Client: The target is N-(5'-phosphoribosyl)anthranilate isomerase from Verrucomicrobiota: MIAGIRVKVCGLRSLVDAEAADAVGADYLGFILYPKSPRCISLEQFRSLLPRLPPRQKVAVSVEPRPEEVGEWLATGFDQIQVHFRPETPVATVAAWAAAAPGKLWLAPKVPAGTAWRPEWLSAAGTLLVDTYHAAGFGGSGQTGDWSDYARCRGEHPGHHWILAGGLGPENVARALAVSGARWIDVNSGVESAPGVKDAAKIRQLAASIRQHASGGNAPPF

The starting minibinder is: SSIAEEFLEELELLGDYEVVEMFKKFVEERGKGDDFTEDDIDEFLKQVRENADDESDESDESQ

Here is the predicted structure of the unmutated complex.
């Protein structure tokens, strides 16, 4: 936790980068298992890292996995399962993910800002992720409007845990926290030097920005 | 929809918008249009991973 904010660093592929995330107080270490991501790590690579990883929660991240893959990831040593999916995904598939990961499923549907979250998603997972890093045409409101939509989601469903994600980094995190009211964030590309390579200086700068926000309630730099 | 369009959608599902822009440039440079294949995607991913591995080795000096 960094100044009362829960932090996940996602897209990790190395011990060095996991240690950089741990050093600033990240609560969750994210690993992408989707083969079509350039940030992908294999299960074999994860197994080789696991004995050396810091004692943080390990999150398997994928796109529309088979339910048996979810079970395999838990058996490998992941603590949480984060699933990105299209809203057209059948209810039975969402239910199968939840059954494979009881109490450990996080859902990240790809939906526009303002979308009402479906009861089937809310019943399947206690933890939900709002990804605000979209192409300019999606949502149409810009980044500040997307952060306000996060606040709406959390206000409408206060019994759930809500993660703010999407392009967060040192230069925007204070503004994102101010607008969204988020207490749990996910960072990935905003703390990288290249896809799948974390930048330890950016990770430290992110943590400093969060601490500065907590001490002053900062608006963006004047 | 084409193989290239489906891959872009999958990258967007993960929030890989920086990689989306890299891939759009790769598609434009290849000039294949709808003749784009899974082998072209594999080549793209290989290039991204190789560039990231090279930057990881070089970027230790910037700390």

All structures and binding outcomes here are predictions, with no experiments behind them.

The first design swaps E12K and L13F in the binder's helix 1. E12 makes a backbone hydrogen bond to target K110; L13 makes one to target H84 and nestles against V63, R86 and K110. Gain, loss or no change?

Consultant: A large predicted loss, with no reliable binding pose. Phenylalanine may fit leucine's site poorly, but this pair cannot separate that from the charge reversal.

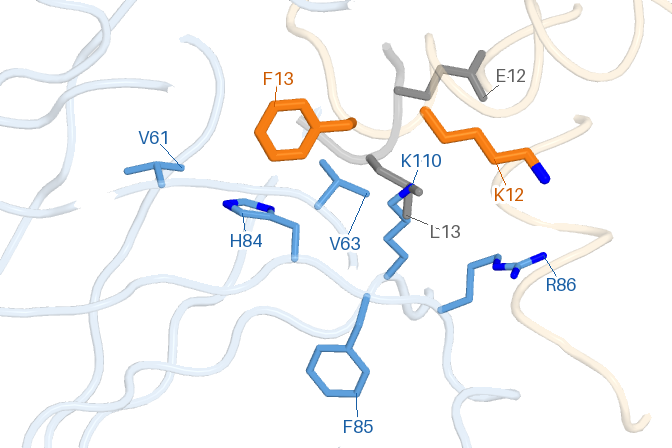
L13F and E12K near target V63, H84, R86 and K110, with old side chains gray, new ones orange and target residues blue. Each close-up shows one of several predicted models, with close polar atoms joined by dashes; only those that persist from model to model count as bonds in the text.

Client: Next, A52W and Q63W. A52, in helix 3, grazes target A194, P195 and V197; terminal Q63 has no lasting contact. Stronger or weaker?

Consultant: Weaker, as modelled. W52 lies against target R13, P38, P195 and V197 and hydrogen-bonds to P195's backbone, but binder Y17 loses target A135. The added bulk may shift the binder.

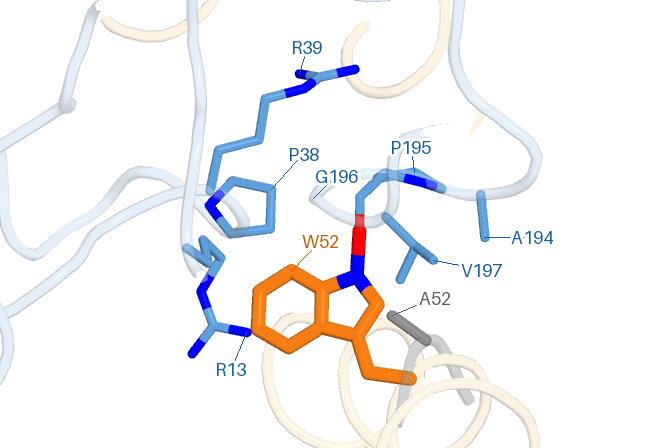
A52W beside target R13, P38, P195 and V197.

Client: Helix 3's L45 rests on target K36 and P38. Is L45M, with Q63N at the free end, a gain in affinity?

Consultant: No, predicted affinity is about unchanged. M45 keeps both partners and adds target S37, so another flexible hydrophobic side chain seems acceptable.

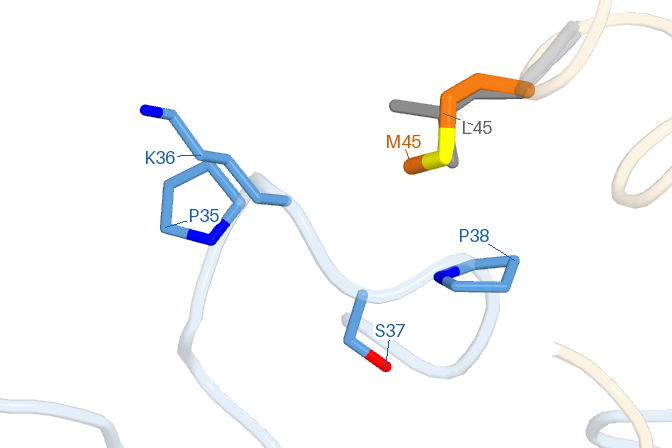
L45M beside target K36, S37 and P38.

Client: L13 sits against target V63, R86 and K110, while loop residue E55 brushes target S193 and A194. If I introduce L13A and E55M, does binding go down?

Consultant: Yes, predicted binding drops sharply, and no convincing complex forms. Alanine probably leaves leucine's site underfilled, though E55M may contribute.

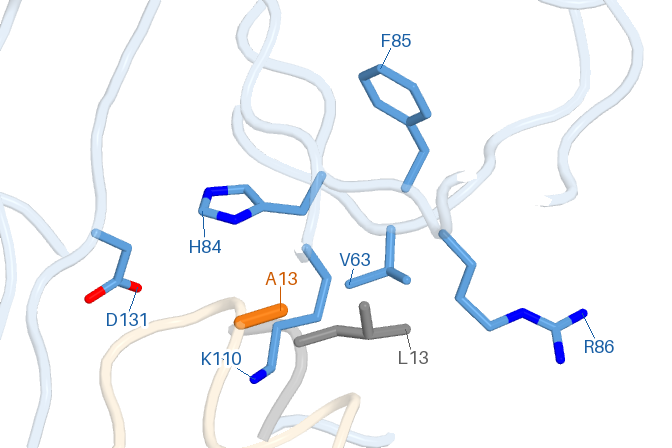
L13A among target V63, H84, R86 and K110.

Client: Helix 2's V19 touches target P38 and P195, and L45 touches target K36 and P38. Better or worse after V19A and L45E?

Consultant: Far worse, by prediction, with no dependable pose. Shrinking one side chain and charging the other likely strips hydrophobic cover from target P38.

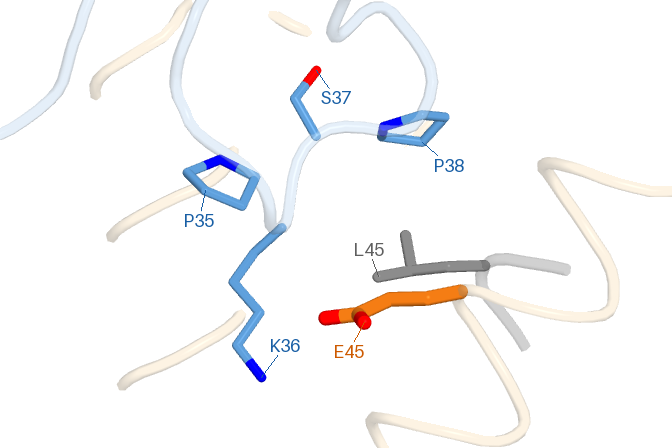
L45E beside target K36, S37 and P38.

Client: Helix 2's E18 lies near the like-charged target E192, and E55 skims target S193 and A194. How do E18P and E55N alter the interaction?

Consultant: They leave the computed interaction essentially unaltered. P18 meets target Y133 and N55 meets target A194, apparently without net benefit. The starting design remains our template, the best so far.

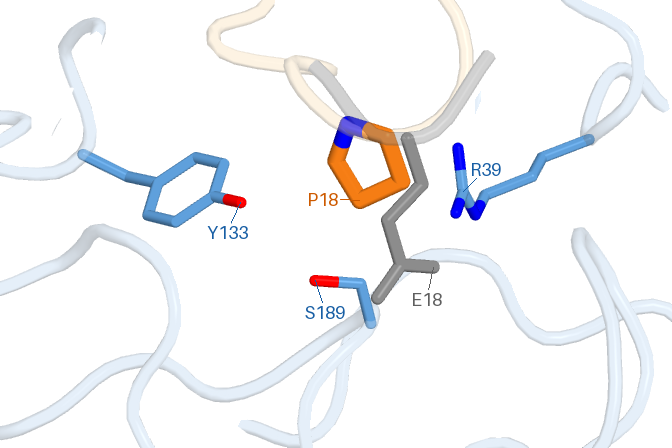
E18P near target R39, Y133 and S189.

Client: Now E18T, again near target E192, with V19W, replacing the valine on target P38 and P195. Gain, loss or no change?

Consultant: A large predicted loss, leaving the binder's placement uncertain. Since position 18 tolerates proline, I suspect tryptophan is too big against those target prolines.

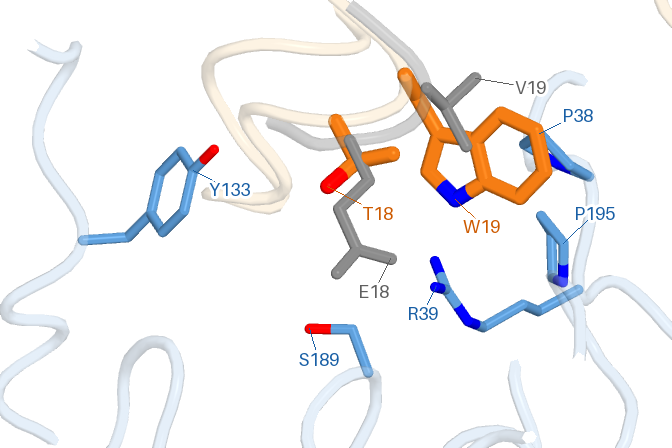
V19W and E18T near target P38, R39, Y133 and P195.

Client: In helix 3, E38 grazes target K36, and R49 hydrogen-bonds to the backbone of target P35 and S37. Stronger or weaker with E38G and R49Y?

Consultant: Much weaker, in the prediction. G38 has no stable contact, and Y49 leans on target R13 without those hydrogen bonds. Their loss may matter, and glycine may also loosen the helix.

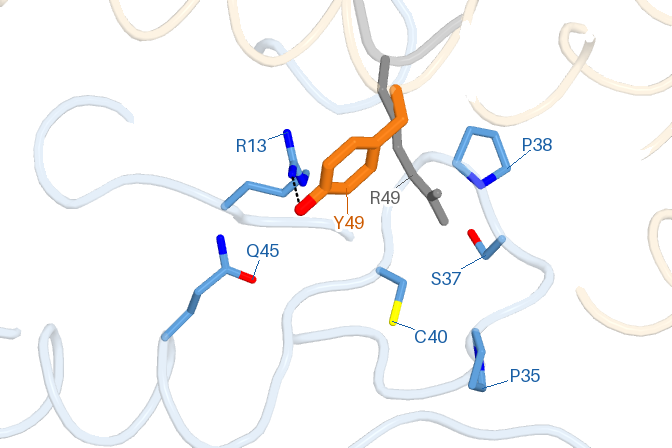
R49Y near target R13, P35 and S37.

Client: R49E replaces the same backbone-binding arginine, while R30L changes a helix 2 residue with no regular target partner. Is that a gain in affinity?

Consultant: No, it reduces predicted affinity. L30 stays unengaged, and E49 forms a salt bridge with target R13. That may not repay the lost hydrogen bonds, which glutamate cannot donate.

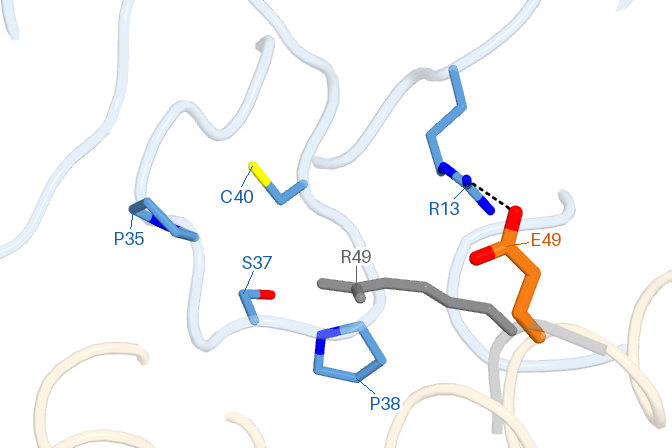
R49E near target R13, P35 and S37.

Client: E12 has its backbone hydrogen bond to target K110, and loop residue G15 brushes target D131 and Y133. With E12D and G15R, does binding go down?

Consultant: Yes, it is expected to drop. D12 forms a salt bridge with target K110, and R15 contacts target D131, hydrogen-bonding to its backbone. However, binder Y17 loses its hydrogen bond to K110, which may outweigh those additions.

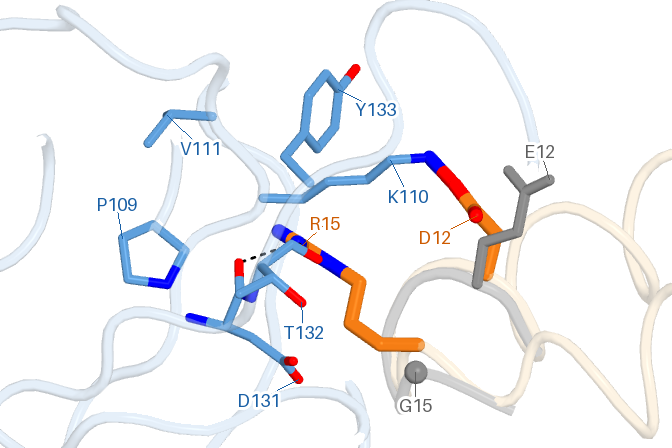
G15R and E12D near target K110, D131 and Y133.

Client: What about E12K, at that K110 contact, with F36I, at a loop position lacking steady target contact? Better or worse?

Consultant: Better, as predicted, so both swaps enter the template. K12 only grazes target K110, I36 stays unengaged, and binder E10 loses its salt bridge to target K36. The contacts don't explain the gain, but it points to L13F as the first design's problem.

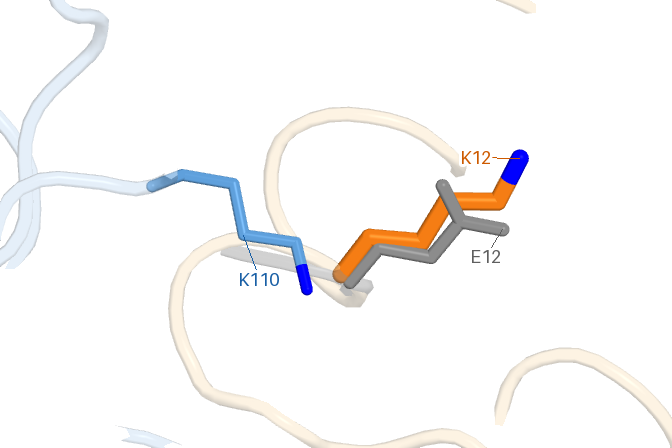
E12K beside target K110.

Client: In helix 1, F7 rests on target K36, while E10 touches and hydrogen-bonds to target Y34. How do F7N and E10D alter the interaction?

Consultant: The modelled interaction is about equal, so the template stays. Both new residues hydrogen-bond to target Y34. D10 adds contact with target V63 and a salt bridge to R86 but approaches the negative E64, and binder M22 loses target P195. Gains and costs plausibly cancel.

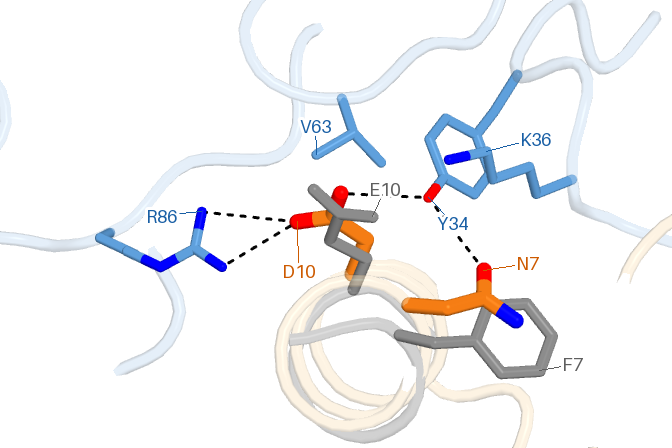
E10D and F7N near target Y34, K36, V63 and R86.

Client: L13 contacts target V63, H84, R86 and K110, and loop residue D16 forms a salt bridge with target R39. Gain, loss or no change from L13M and D16L?

Consultant: A large computed loss. M13 keeps its other partners but loses K110; L16 touches target S37 and R39 without pairing charges. Losing that salt bridge is a plausible cause, though neither swap is isolated.

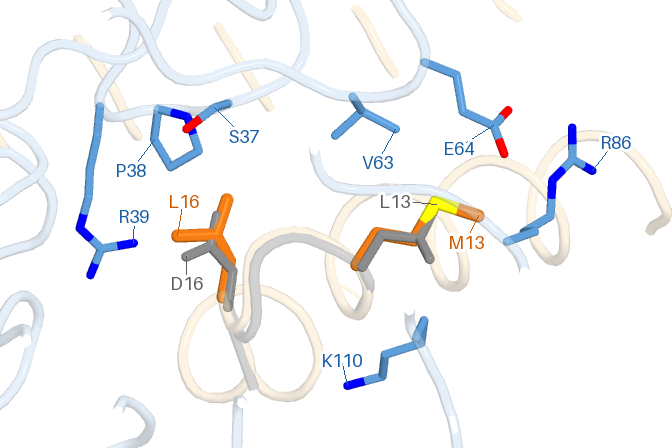
L13M and D16L near target S37, R39, V63, R86 and K110.

Client: Next, F7Y changes the ring on target K36, and E21S changes a helix 2 residue with no persistent target contact. Stronger or weaker?

Consultant: Stronger, by prediction, and both join the template. Y7 still rests on K36 and adds a hydrogen bond to its backbone, although binder V19 loses target P195. The hydroxyl probably helps anchor the ring, but E21S may share the credit.

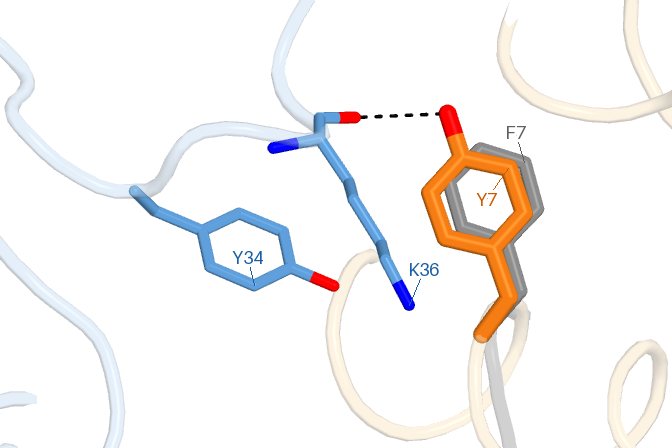
F7Y beside target Y34 and K36.

Client: In this template, helix 1's E9 only brushes target R86, and L13 keeps its usual partners. Is E9D with L13F a gain in affinity?

Consultant: No, predicted affinity falls steeply. D9 still grazes R86. F13 contacts target V63, F85, R86 and K110 but loses the backbone hydrogen bond to H84. Binder E6, Y17 and E18 also lose polar links to target R86, K110 and R39, respectively, suggesting the ring displaces its surroundings.

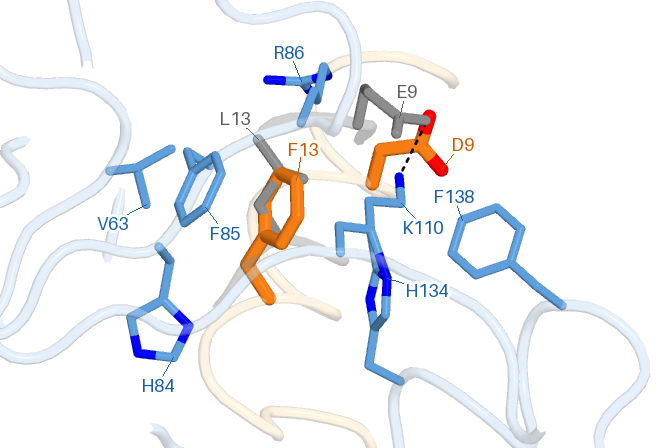
L13F and E9D near target V63, H84, F85, R86 and K110.

Client: Helix 1's L14 tucks against target Y34, V63 and H84, and L45 against target K36 and P38. If I introduce L14F and L45E, does binding go down?

Consultant: Yes, predicted binding drops sharply, with no trustworthy pose. Both designs containing L45E fare this way, suggesting the charge is unwelcome, though F14 could also crowd its site.

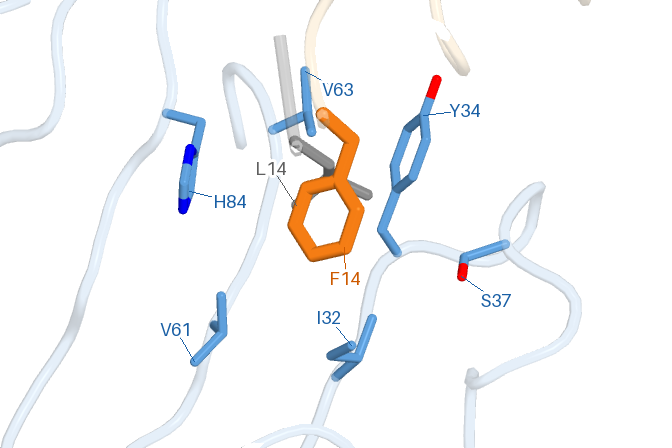
L14F among target Y34, V63 and H84.

Client: Which design is best overall?

Consultant: The one carrying F7Y, E12K, E21S and F36I. Its interface is confidently modelled, and it is predicted to bind far better than the start: SSIAEEYLEELKLLGDYEVVSMFKKFVEERGKGDDITEDDIDEFLKQVRENADDESDESDESQ

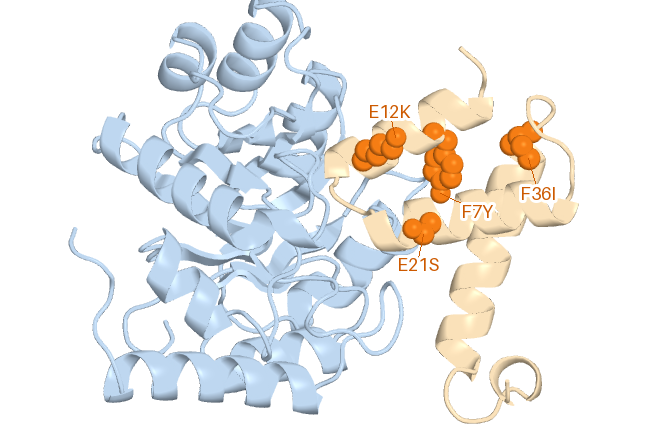
The whole final complex, with the target pale blue, the binder pale orange and side chains that differ from the start as orange spheres.

Client: So what does this target want from a binder?

Consultant: The predictions favor medium-sized hydrophobic side chains on two patches: binder L13 and L14 around target V63 and H84, and binder V19, M22, L45 and V48 across target P38 and P195. Methionine also seems acceptable at 45.

Around these, they favor polar anchors: binder Y7 to target K36's backbone, an acid at 10 to target Y34, D16 to target R39, and Y17 to target K110. Designs keeping binder R49 fare better than those replacing it, although the final model lacks its original hydrogen bonds and places it near the positive target R13.

Because the swaps come in pairs, individual blame is inferred. Still, the predictions argue against resizing binder L13 or V19, enlarging L14, G15 or A52, putting an acid at 45, or removing D16's charge. Extra contacts alone are a poor guide, especially when they cost an existing hydrogen bond or salt bridge.